The target was protein NATD1 from Bdelloidea: MEVIHDQLNQEFKIELDKSTSDKAYLSYEYQGDTIDFQHTFVPSKYRGQGIAEKLVQNALSYVDNESSIKRIIPSCSYVANFLLTKAPQYARYLKK

The starting antibody Fv, with heavy (HC) and light (LC) chains each numbered sequentially: VH: QITLKESGPTLVKPTQTLTLTCTVSGFSLTKYDVHWIRQPPGKALEWLGVILDTGVPLYNAAFMSRLTITKDNSKNQVVLTMNNMDPVDTATYYCARDSLTSLYFDYWGQGTLVTVSS VL: DIQMTQSPSSLSASVGDRVTITCKASQDGINGLAWYQQKPGKAPKLLIYDATSRHTGVPDRFSGSGYGTDFTFTISSLQPEDIATYFCQQYDYLPLTFGQGTKLEIK

Folding the sequences together gives this model.
């Protein structure tokens, strides 16, 4: 499953079924040098397969490679928990 | 003058919920993050969590199942709620402000000792 | 979690002595390190941040050095009022973690 960064719609997404247009996504708002991760969604029949984790890993990799981004706001609770338990090295992005 | 002050009960029975209030002065909660940190008697400090200037909380994974941090910017108050207290939770509880740019604590409250016993 | 290990756990020294306390991180890559002074029954007081920078109002006799995993806190000439427990804190990784402390006493 490939993560697509849809910059126009401000989301990272995985297309799960082309016939039903099912997708999982992590949406964000970009505010100056700050990225605010708003919502994580995985359709119920696809849950438990690491899809949300893959979305967040790809989003954090993008942030790490994008020098214009200085701060993360983890408004989405899944992203907040991920930073604490899976990606603790991103602590520097919590401060201005 | 920047100050932080913890208030709340000093004695809690096992299984009860602890609620502590940190009242701040001299800075805005819309600009600075506030943390809760505890120190069990004779032991190292333990970071519990933070509430960001945006209102987003982050919790230490060791406590996140029973910990809630909230704030009221207009009242200059940050509130810690910790469920299912146990005697091992006996500690001095501090609220502290970090700096704008880094997660070290430049101002601390005086602390409040909370004893958990029957 | 990053463990911060201090040495020694306790220490006795005379007024005027140079005192050195070390703090070792369980993982490399630590640049964000603070040192605190805590007197009995009191809140911690920030002394050093970013491993080497003194906080406002902190006397010149207090200094810090190091990077990566090995950090040193020094009191160049011990004063009677320096009796306290000293501890480090890292802030590059979540959760934020503290050293267990070094209790400093005057002989």
């Amino acid at each position: 499953m490939e993560v697509i960064h849809d910059q126009l719609n401000q989301e990272f997404k995985i297309e799960l079924d082309k016939s039903t247009s099912d997708k999982a996504y992590l949406s964000y708002e970009y505010q100056g040098d700050t990225i605010d991760f708003q919502h994580t969604f995985v359709p119920s029949k696809y849950r438990g397969q690491g899809i949300a984790e893959k979305l967040v890993q790809n989003a954090l990799s993008y942030v790490d490679n994008e020098s214009s981004i200085k701060r993360i706001i983890p408004s989405c609770s899944y992203v907040a928990n991920f930073l604490l338990t899976k990606a603790p090295q991103y602590a520097r992005y919590l401060k201005k | 003058q920047i100050t932080l002050k913890e208030s709340g009960p000093t004695l809690v029975k096992p299984t009860q919920t602890l609620t502590l209030t940190c009242t701040v002065s001299g800075f805005s909660l819309t600009k600075y993050d506030v943390h809760w940190i505890r120190q069990p008697p004779g032991k190292a400090l333990e970071w519990l969590g933070v509430i960001l200037d945006t209102g987003v909380p982050l919790y230490n994974a060791a406590f996140m199942s029973r910990l809630t941090i909230t704030k009221d910017n207009s009242k200059n108050q940050v509130v810690l709620t910790m469920n299912n207290m146990d005697p091992v939770d006996t500690a001095t509880y501090y609220c502290a402000r970090d700096s704008l740019t880094s997660l070290y604590f430049d101002y601390w409250g005086q602390g409040t000792l909370v004893t958990v016993s029957s | 979690d990053i463990q911060m290990t201090q040495s020694p756990s306790s220490l006795s020294a005379s007024v005027g002595d140079r005192v050195t306390i070390t703090c070792k991180a369980s993982q490399d890559g630590i640049n964000g390190l603070a040192w605190y002074q805590q007197k009995p029954g009191k809140a911690p007081k920030l002394l050093i941040y970013d491993a080497t920078s003194r906080h406002t109002g902190v006397p010149d006799r207090f200094s810090g050095s190091g990077y990566g995993t090995d950090f040193t806190f020094t009191i160049s000439s011990l004063q009677p009022e320096d009796i306290a427990t000293y501890f480090c804190q890292q802030y590059d990784y979540l959760p934020l973690t503290f050293g267990q402390g070094t209790k400093l006493e005057i002989k």

Every structure and outcome here reflects a computed view of the interface, and none was measured in a lab.

Think of the first design, HC Y59→D, as roughly neutral for predicted binding. This CDR-H2 tyrosine only grazed target L84, and aspartate did the same, which suggested that the ring contributed little. Elsewhere, HC L103 picked up target A91 and LC L94 settled against target P88, with no clear benefit. The starting sequence remained the current lead.

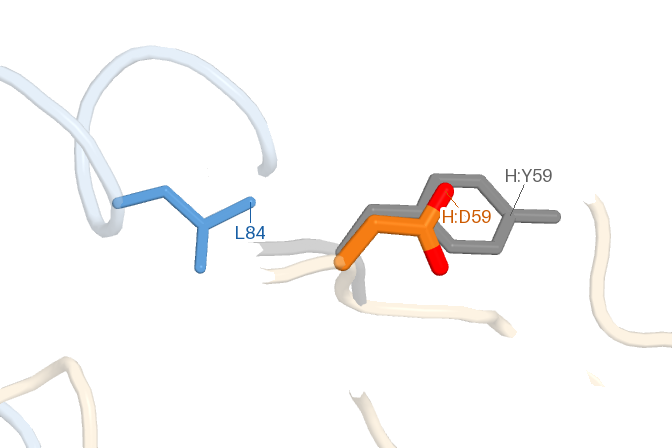
HC Y59→D beside target L84, with the old side chain in gray, the new one in orange and the target in blue. Each close-up shows one of several predicted models, with close polar atoms joined by dashes; a bond that most other predictions lack is treated as absent in the text.

Our model estimated that HC D53→I/L100→Y greatly diminished binding. D53 in CDR-H2 had formed salt bridges with target R71 and K96, while L100 in CDR-H3 had only skimmed target K95 and K96. The variant could not be placed reliably on the target. Putting a hydrocarbon where an acid had met positive charges was a plausible cause, though the tyrosine could also have contributed.

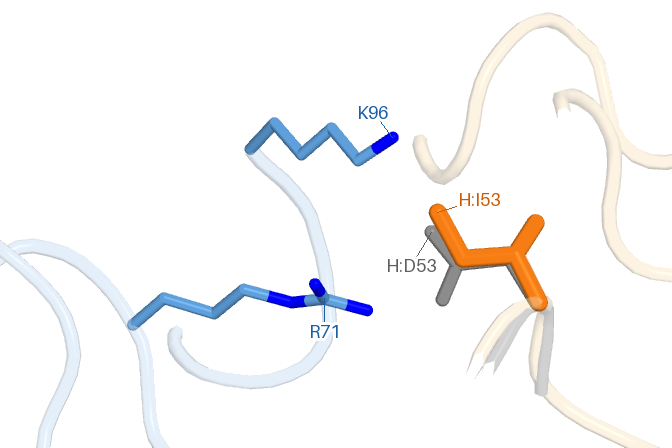
HC D53→I, overlaid on the earlier design's pose, with target R71 and K96.

According to the prediction, LC G29→L made the binder better at holding the target. Neither residue at this CDR-L1 position kept a consistent contact with it, but LC L94 gained packing against target P88. Leucine allows less backbone freedom than glycine, so it may have helped indirectly by steadying the light chain loops. This design became the current lead.

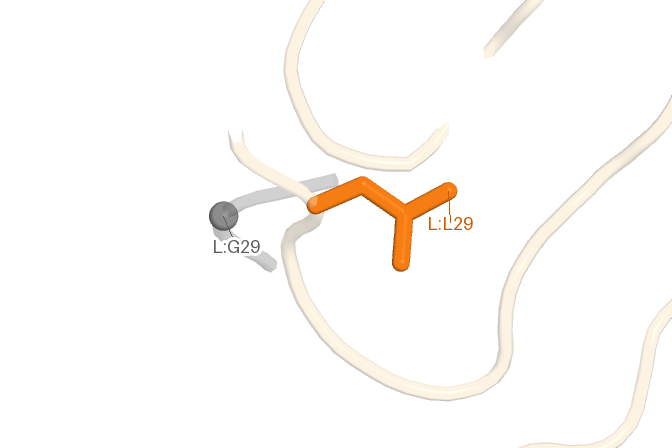
LC G29→L, with no target residue near enough to be drawn.

For HC L58→Y/Y59→L, the predicted binding outlook was strongly negative. L58 in CDR-H2 had nestled among target P74, A80, L84 and L94. Tyrosine kept those neighbors, reached target L83 and hydrogen bonded to the backbone of A80 and L84, but LC L94 lost its packing with target P88. HC position 59 stayed peripheral. Since it had already tolerated aspartate, the likelier culprit was a bulky, polar-tipped ring in a patch suited to leucine, although neither substitution was tested alone.

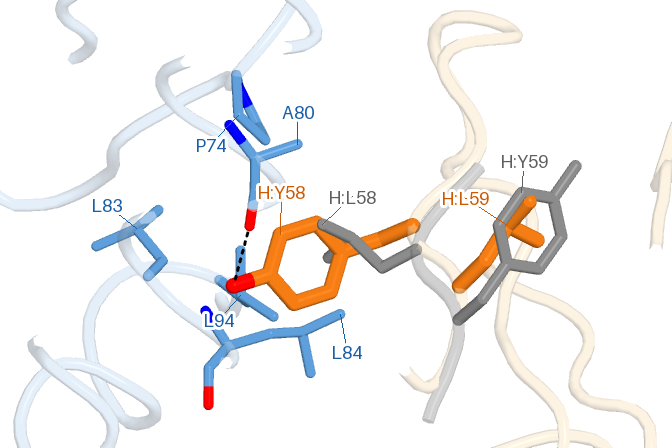
HC L58→Y/Y59→L with target P74, A80, L83, L84 and L94.

Swapped into the current lead, HC T54→S/LC D92→Q impaired predicted binding. Serine in CDR-H2 still met target I73, despite lacking threonine's methyl group. Glutamine in CDR-L3, like the aspartate, only brushed target P88, Q89 and A91. The losses appeared elsewhere: HC L58 let go of target L84, and LC L94 lost both its packing and its backbone hydrogen bond with target P88. Either substitution might have shifted the fit.

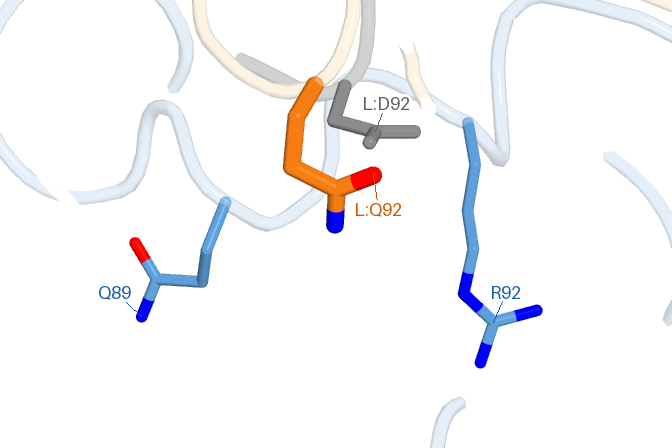
LC D92→Q with target Q89 and R92.

Think of HC V56→Q/LC D92→W as a large downgrade to expected binding. V56 in CDR-H2 had rested against target P74 and S75, while LC D92 had sat at the rim of the interface. No dependable complex emerged, so the new contacts were unknown. A longer, polar chain may have suited valine's snug spot poorly, and tryptophan both removed a charge and added considerable bulk.

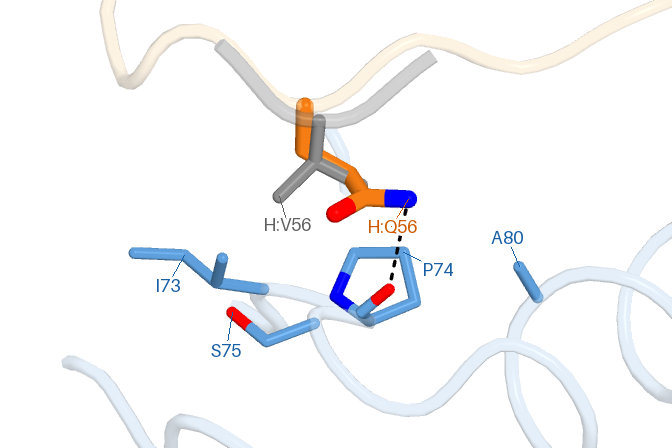
HC V56→Q with target I73, P74, S75 and A80.

Our model estimated that LC L94→I diminished binding. This CDR-L3 leucine had lain against target L84, P88, A91 and the target's own L94. Isoleucine preserved the backbone hydrogen bond to P88 and most of the packing, but no longer pressed against that proline. The two side chains are equal in size and similarly greasy, so the loss pointed to shape: branching closer to the backbone apparently fitted less well.

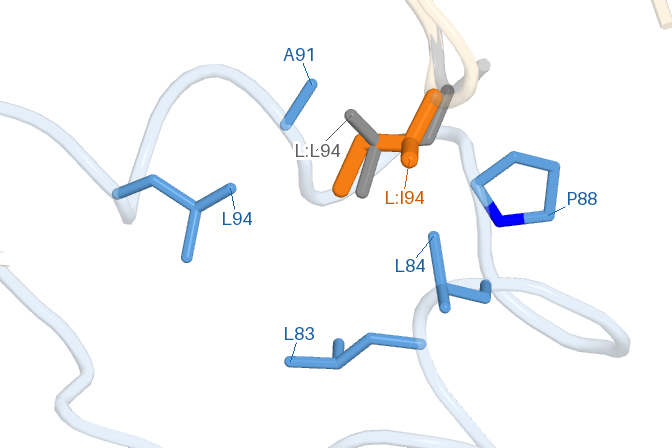
LC L94→I among target L83, L84, P88, A91 and L94.

According to the prediction, HC D98→Q/L100→Y made the binder worse at holding the target. In CDR-H3, D98's packing and salt bridge with target K95 gave way to a hydrogen bond from glutamine to the backbone of target L94. The tyrosine leaned on target K96, and HC L103 moved from target K95 to L94. K95 also lost its salt bridge with HC D33 and its hydrogen bond with the HC S99 backbone. The new contacts seemingly could not repay the loss of the network around that lysine.

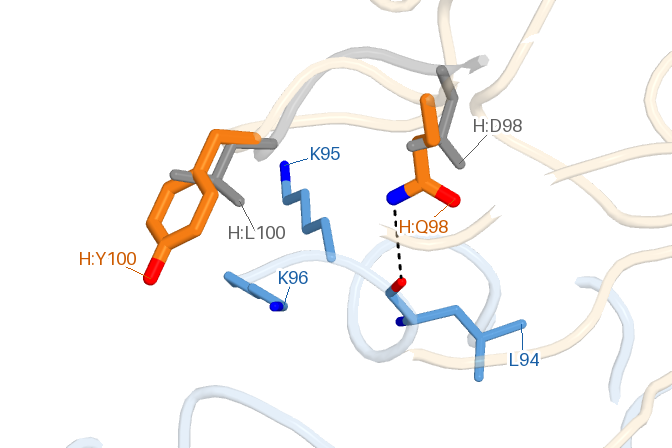
HC D98→Q/L100→Y with target L94, K95 and K96.

The computed binding outlook for HC L52→V/LC D92→I was strongly negative. L52 in CDR-H2 had made only glancing contact with target P74, as had LC D92 with target P88, Q89 and A91. The model found no convincing arrangement for the variant, and those faint original contacts did not explain so large a drop.

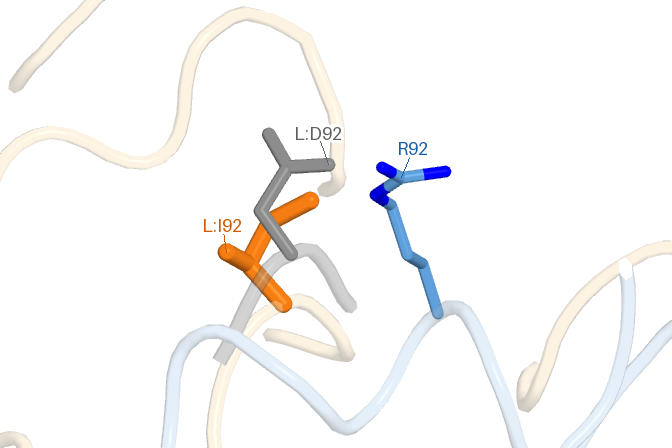
LC D92→I with target R92.

Introduced into the current lead, LC I30→R boosted modelled binding. Isoleucine in CDR-L1 had hardly reached target R92, whereas arginine lay against it. That brought like charges together, which is normally a warning sign. Arginines can stack their flat guanidinium groups, however, and the added packing may have outweighed the repulsion. This design became the current lead, carrying LC G29→L with it.

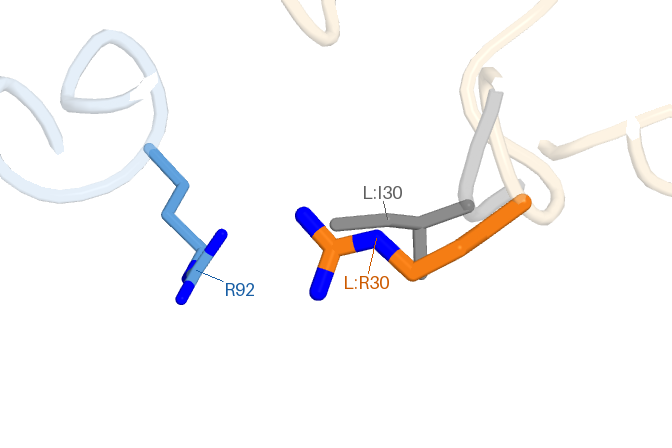
LC I30→R with target R92.

Think of LC R30→I/D92→Q as a major downgrade to predicted binding. Returning to isoleucine removed position 30's contact with target R92, while glutamine stayed at the fringe of target P88, Q89 and A91. Undoing the previous gain probably explained part of the drop. Removing an acid near target R92 may have added to it.

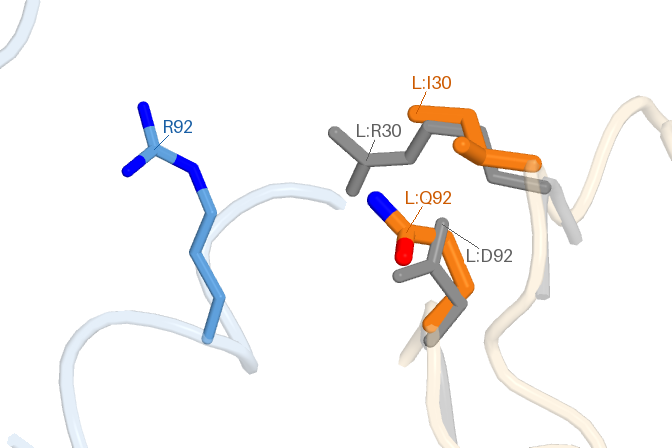
LC R30→I/D92→Q with target R92.

Our model estimated that LC Y93→L sharply diminished binding. The CDR-L3 tyrosine had covered target P88 and Q89, and leucine still touched both. Yet HC L58 lost target P74, HC L103 lost target A91, and LC L94 lost its packing with target P88. Aromatic rings sit well on proline, so the flat ring may have set a binding angle that the rest of the interface relied on.

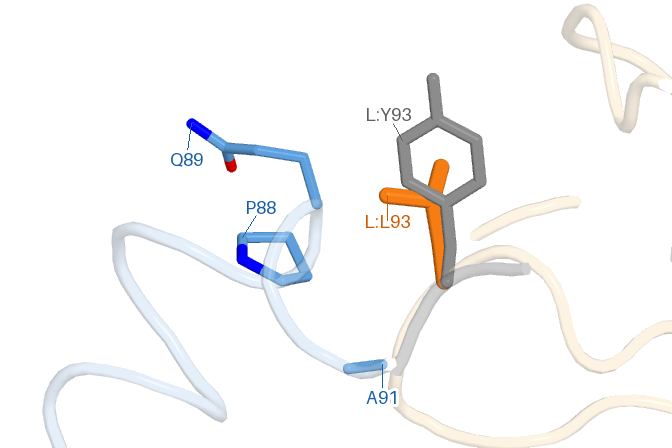
LC Y93→L with target P88, Q89 and A91.

According to the prediction, HC T54→S/T101→E left the binder far worse at holding the target. Serine again kept the contact with target I73. Glutamate in CDR-H3 remained as marginal to target K95 as threonine had been, forming no salt bridge. Meanwhile HC L58 slipped off target P74, and LC L94 off target L94. Both designs containing HC T54→S had lost ground, hinting that the methyl group mattered, but each had carried another substitution.

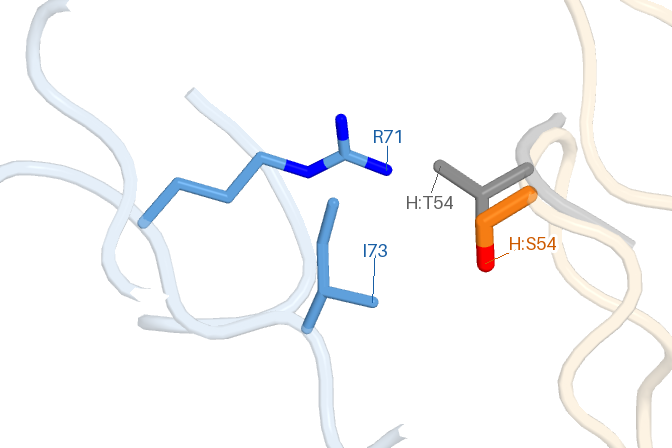
HC T54→S with target R71 and I73.

For LC Y93→F, the predicted binding outlook was about neutral. Phenylalanine lay over target P88 and Q89 just as tyrosine had, and the other contacts held. Set beside the leucine result, this suggested that the aromatic ring did the work and the hydroxyl was dispensable. The current lead kept its tyrosine.

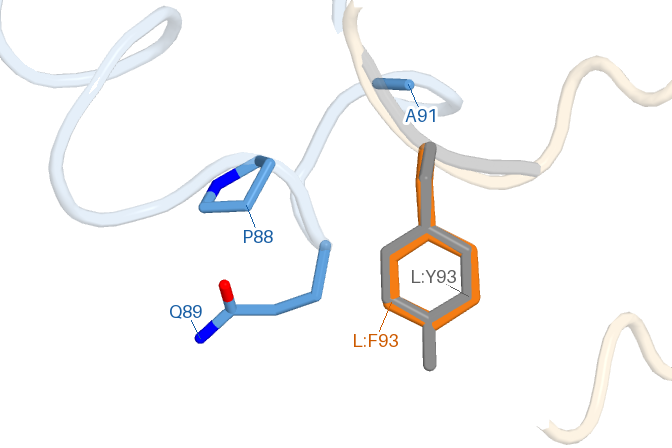
LC Y93→F with target P88, Q89 and A91.

Swapped into the current lead, HC Y59→N/LC D92→R severely impaired computed binding. Both positions stayed on the margins, but packing was lost between LC R30 and target R92, LC L94 and target P88, and HC L58 and target P74. Given the earlier tolerance at HC position 59, suspicion fell on the charge reversal. It may have crowded too much positive charge near LC R30 and target R92, though this design did not isolate it.

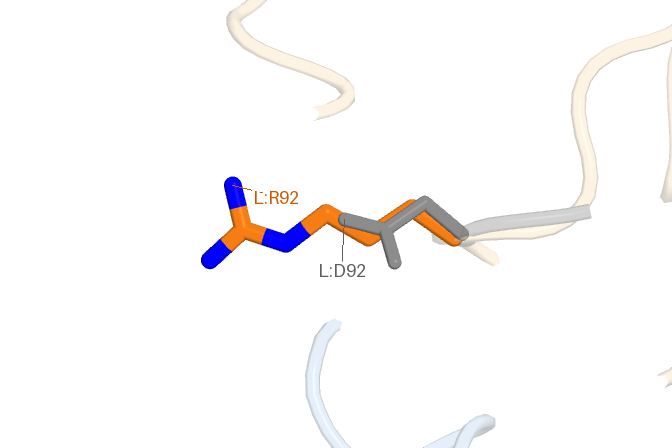
LC D92→R, with no target residue close enough to show.

Think of HC D98→F/LC Y91→H as a steep downgrade to modelled binding. HC D98 had held target K95 through packing and a salt bridge, while Y91 in CDR-L3 had only grazed target A91. The variant yielded no trustworthy binding geometry. Phenylalanine cannot form that salt bridge, which fitted the earlier loss with glutamine there, but the histidine's share was unknown.

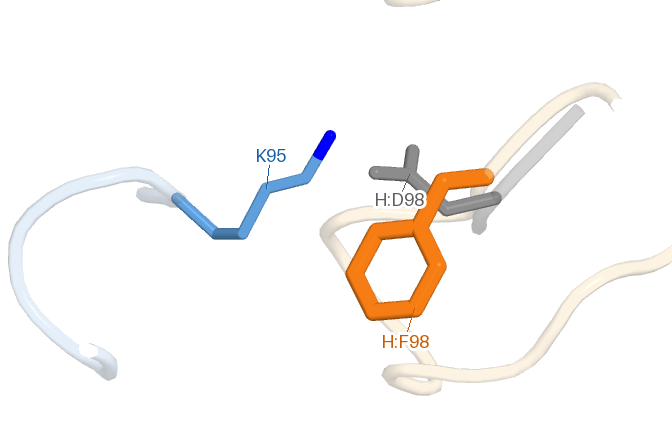
HC D98→F, superimposed on the earlier design's pose, with target K95.

Our model estimated that HC D53→N/L100→E boosted binding. Asparagine replaced the salt bridge to target R71 with a hydrogen bond, and LC L94 gained contact with target L83. Glutamate, like leucine, only skirted target K95 and K96, though its charge may have suited those lysines at a distance. Position 53 apparently could do without a charge if it stayed polar, but the credit could not be divided. Both substitutions entered the current lead.

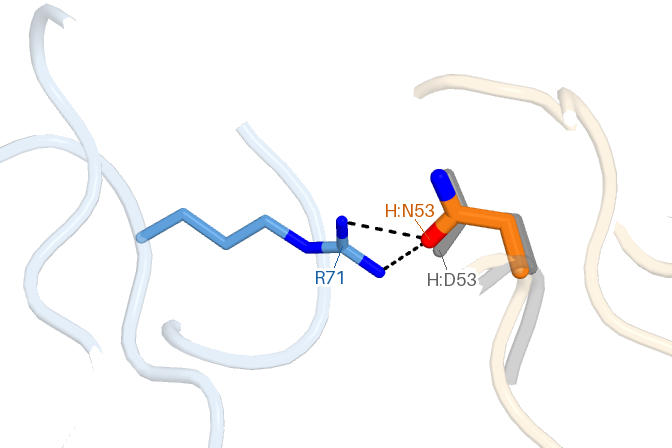
HC D53→N with target R71.

According to the prediction, HC S102→Y made the binder much worse at holding the target. The small CDR-H3 serine had scarcely met target K95, while tyrosine reached over to target R92. With that new contact, HC L58 lost target P74 and LC L94 lost target L83. The ring may have propped the binder away from the hydrophobic patch, and the serine was retained.

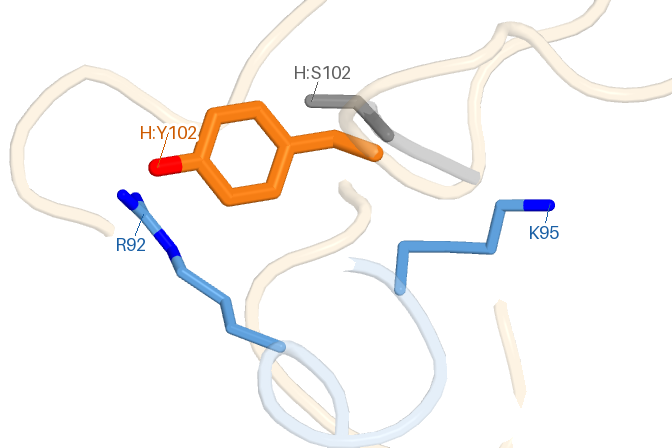
HC S102→Y with target R92 and K95.

The best design overall combined HC D53→N/L100→E with LC G29→L/I30→R. Its interface was modelled with confidence, and it was predicted to bind far better than the start.

Its sequence was: VH: QITLKESGPTLVKPTQTLTLTCTVSGFSLTKYDVHWIRQPPGKALEWLGVILNTGVPLYNAAFMSRLTITKDNSKNQVVLTMNNMDPVDTATYYCARDSETSLYFDYWGQGTLVTVSS VL: DIQMTQSPSSLSASVGDRVTITCKASQDLRNGLAWYQQKPGKAPKLLIYDATSRHTGVPDRFSGSGYGTDFTFTISSLQPEDIATYFCQQYDYLPLTFGQGTKLEIK

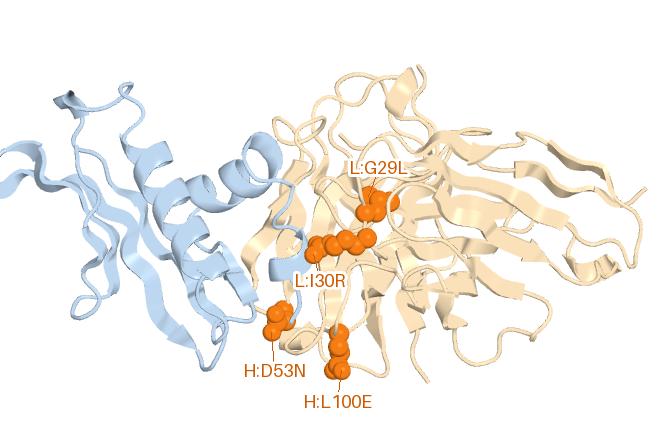
The whole final complex, with the target in pale blue, the binder in pale orange and side chains that differ from the start as orange spheres.

Against this target, the predictions favored a close aliphatic fit to the hydrophobic patch around target A80, L83, L84, A91 and L94, supplied by leucines at HC 58 and LC 94, with HC W47 alongside. They also favored an aromatic ring at LC 93, either tyrosine or phenylalanine, over target P88 and Q89. Compact HC T54 and V56 covered target I73 to S75, although replacements there were only tested in pairs.

The target's basic residues were best served mainly by acidic or polar partners. HC D33 and D98 held target K95, helped by HC L103 and the HC S99 backbone, while HC D33 and N53 met target R71. Asparagine at HC 53 was favored together with glutamate at HC 100. In the final model, target R92 was surrounded by the LC L29 backbone, LC R30, LC N31 and a salt bridge from LC D92. Every design that replaced that aspartate fared worse, always alongside another substitution.

The predictions argued against giving up the acids at HC 98 or LC 92, losing the ring at LC 93, using isoleucine at LC 94, and putting a bulky ring at HC 102 or, probably, HC 58. A new contact tended to be a poor trade when it disturbed the leucine packing or the network around target K95.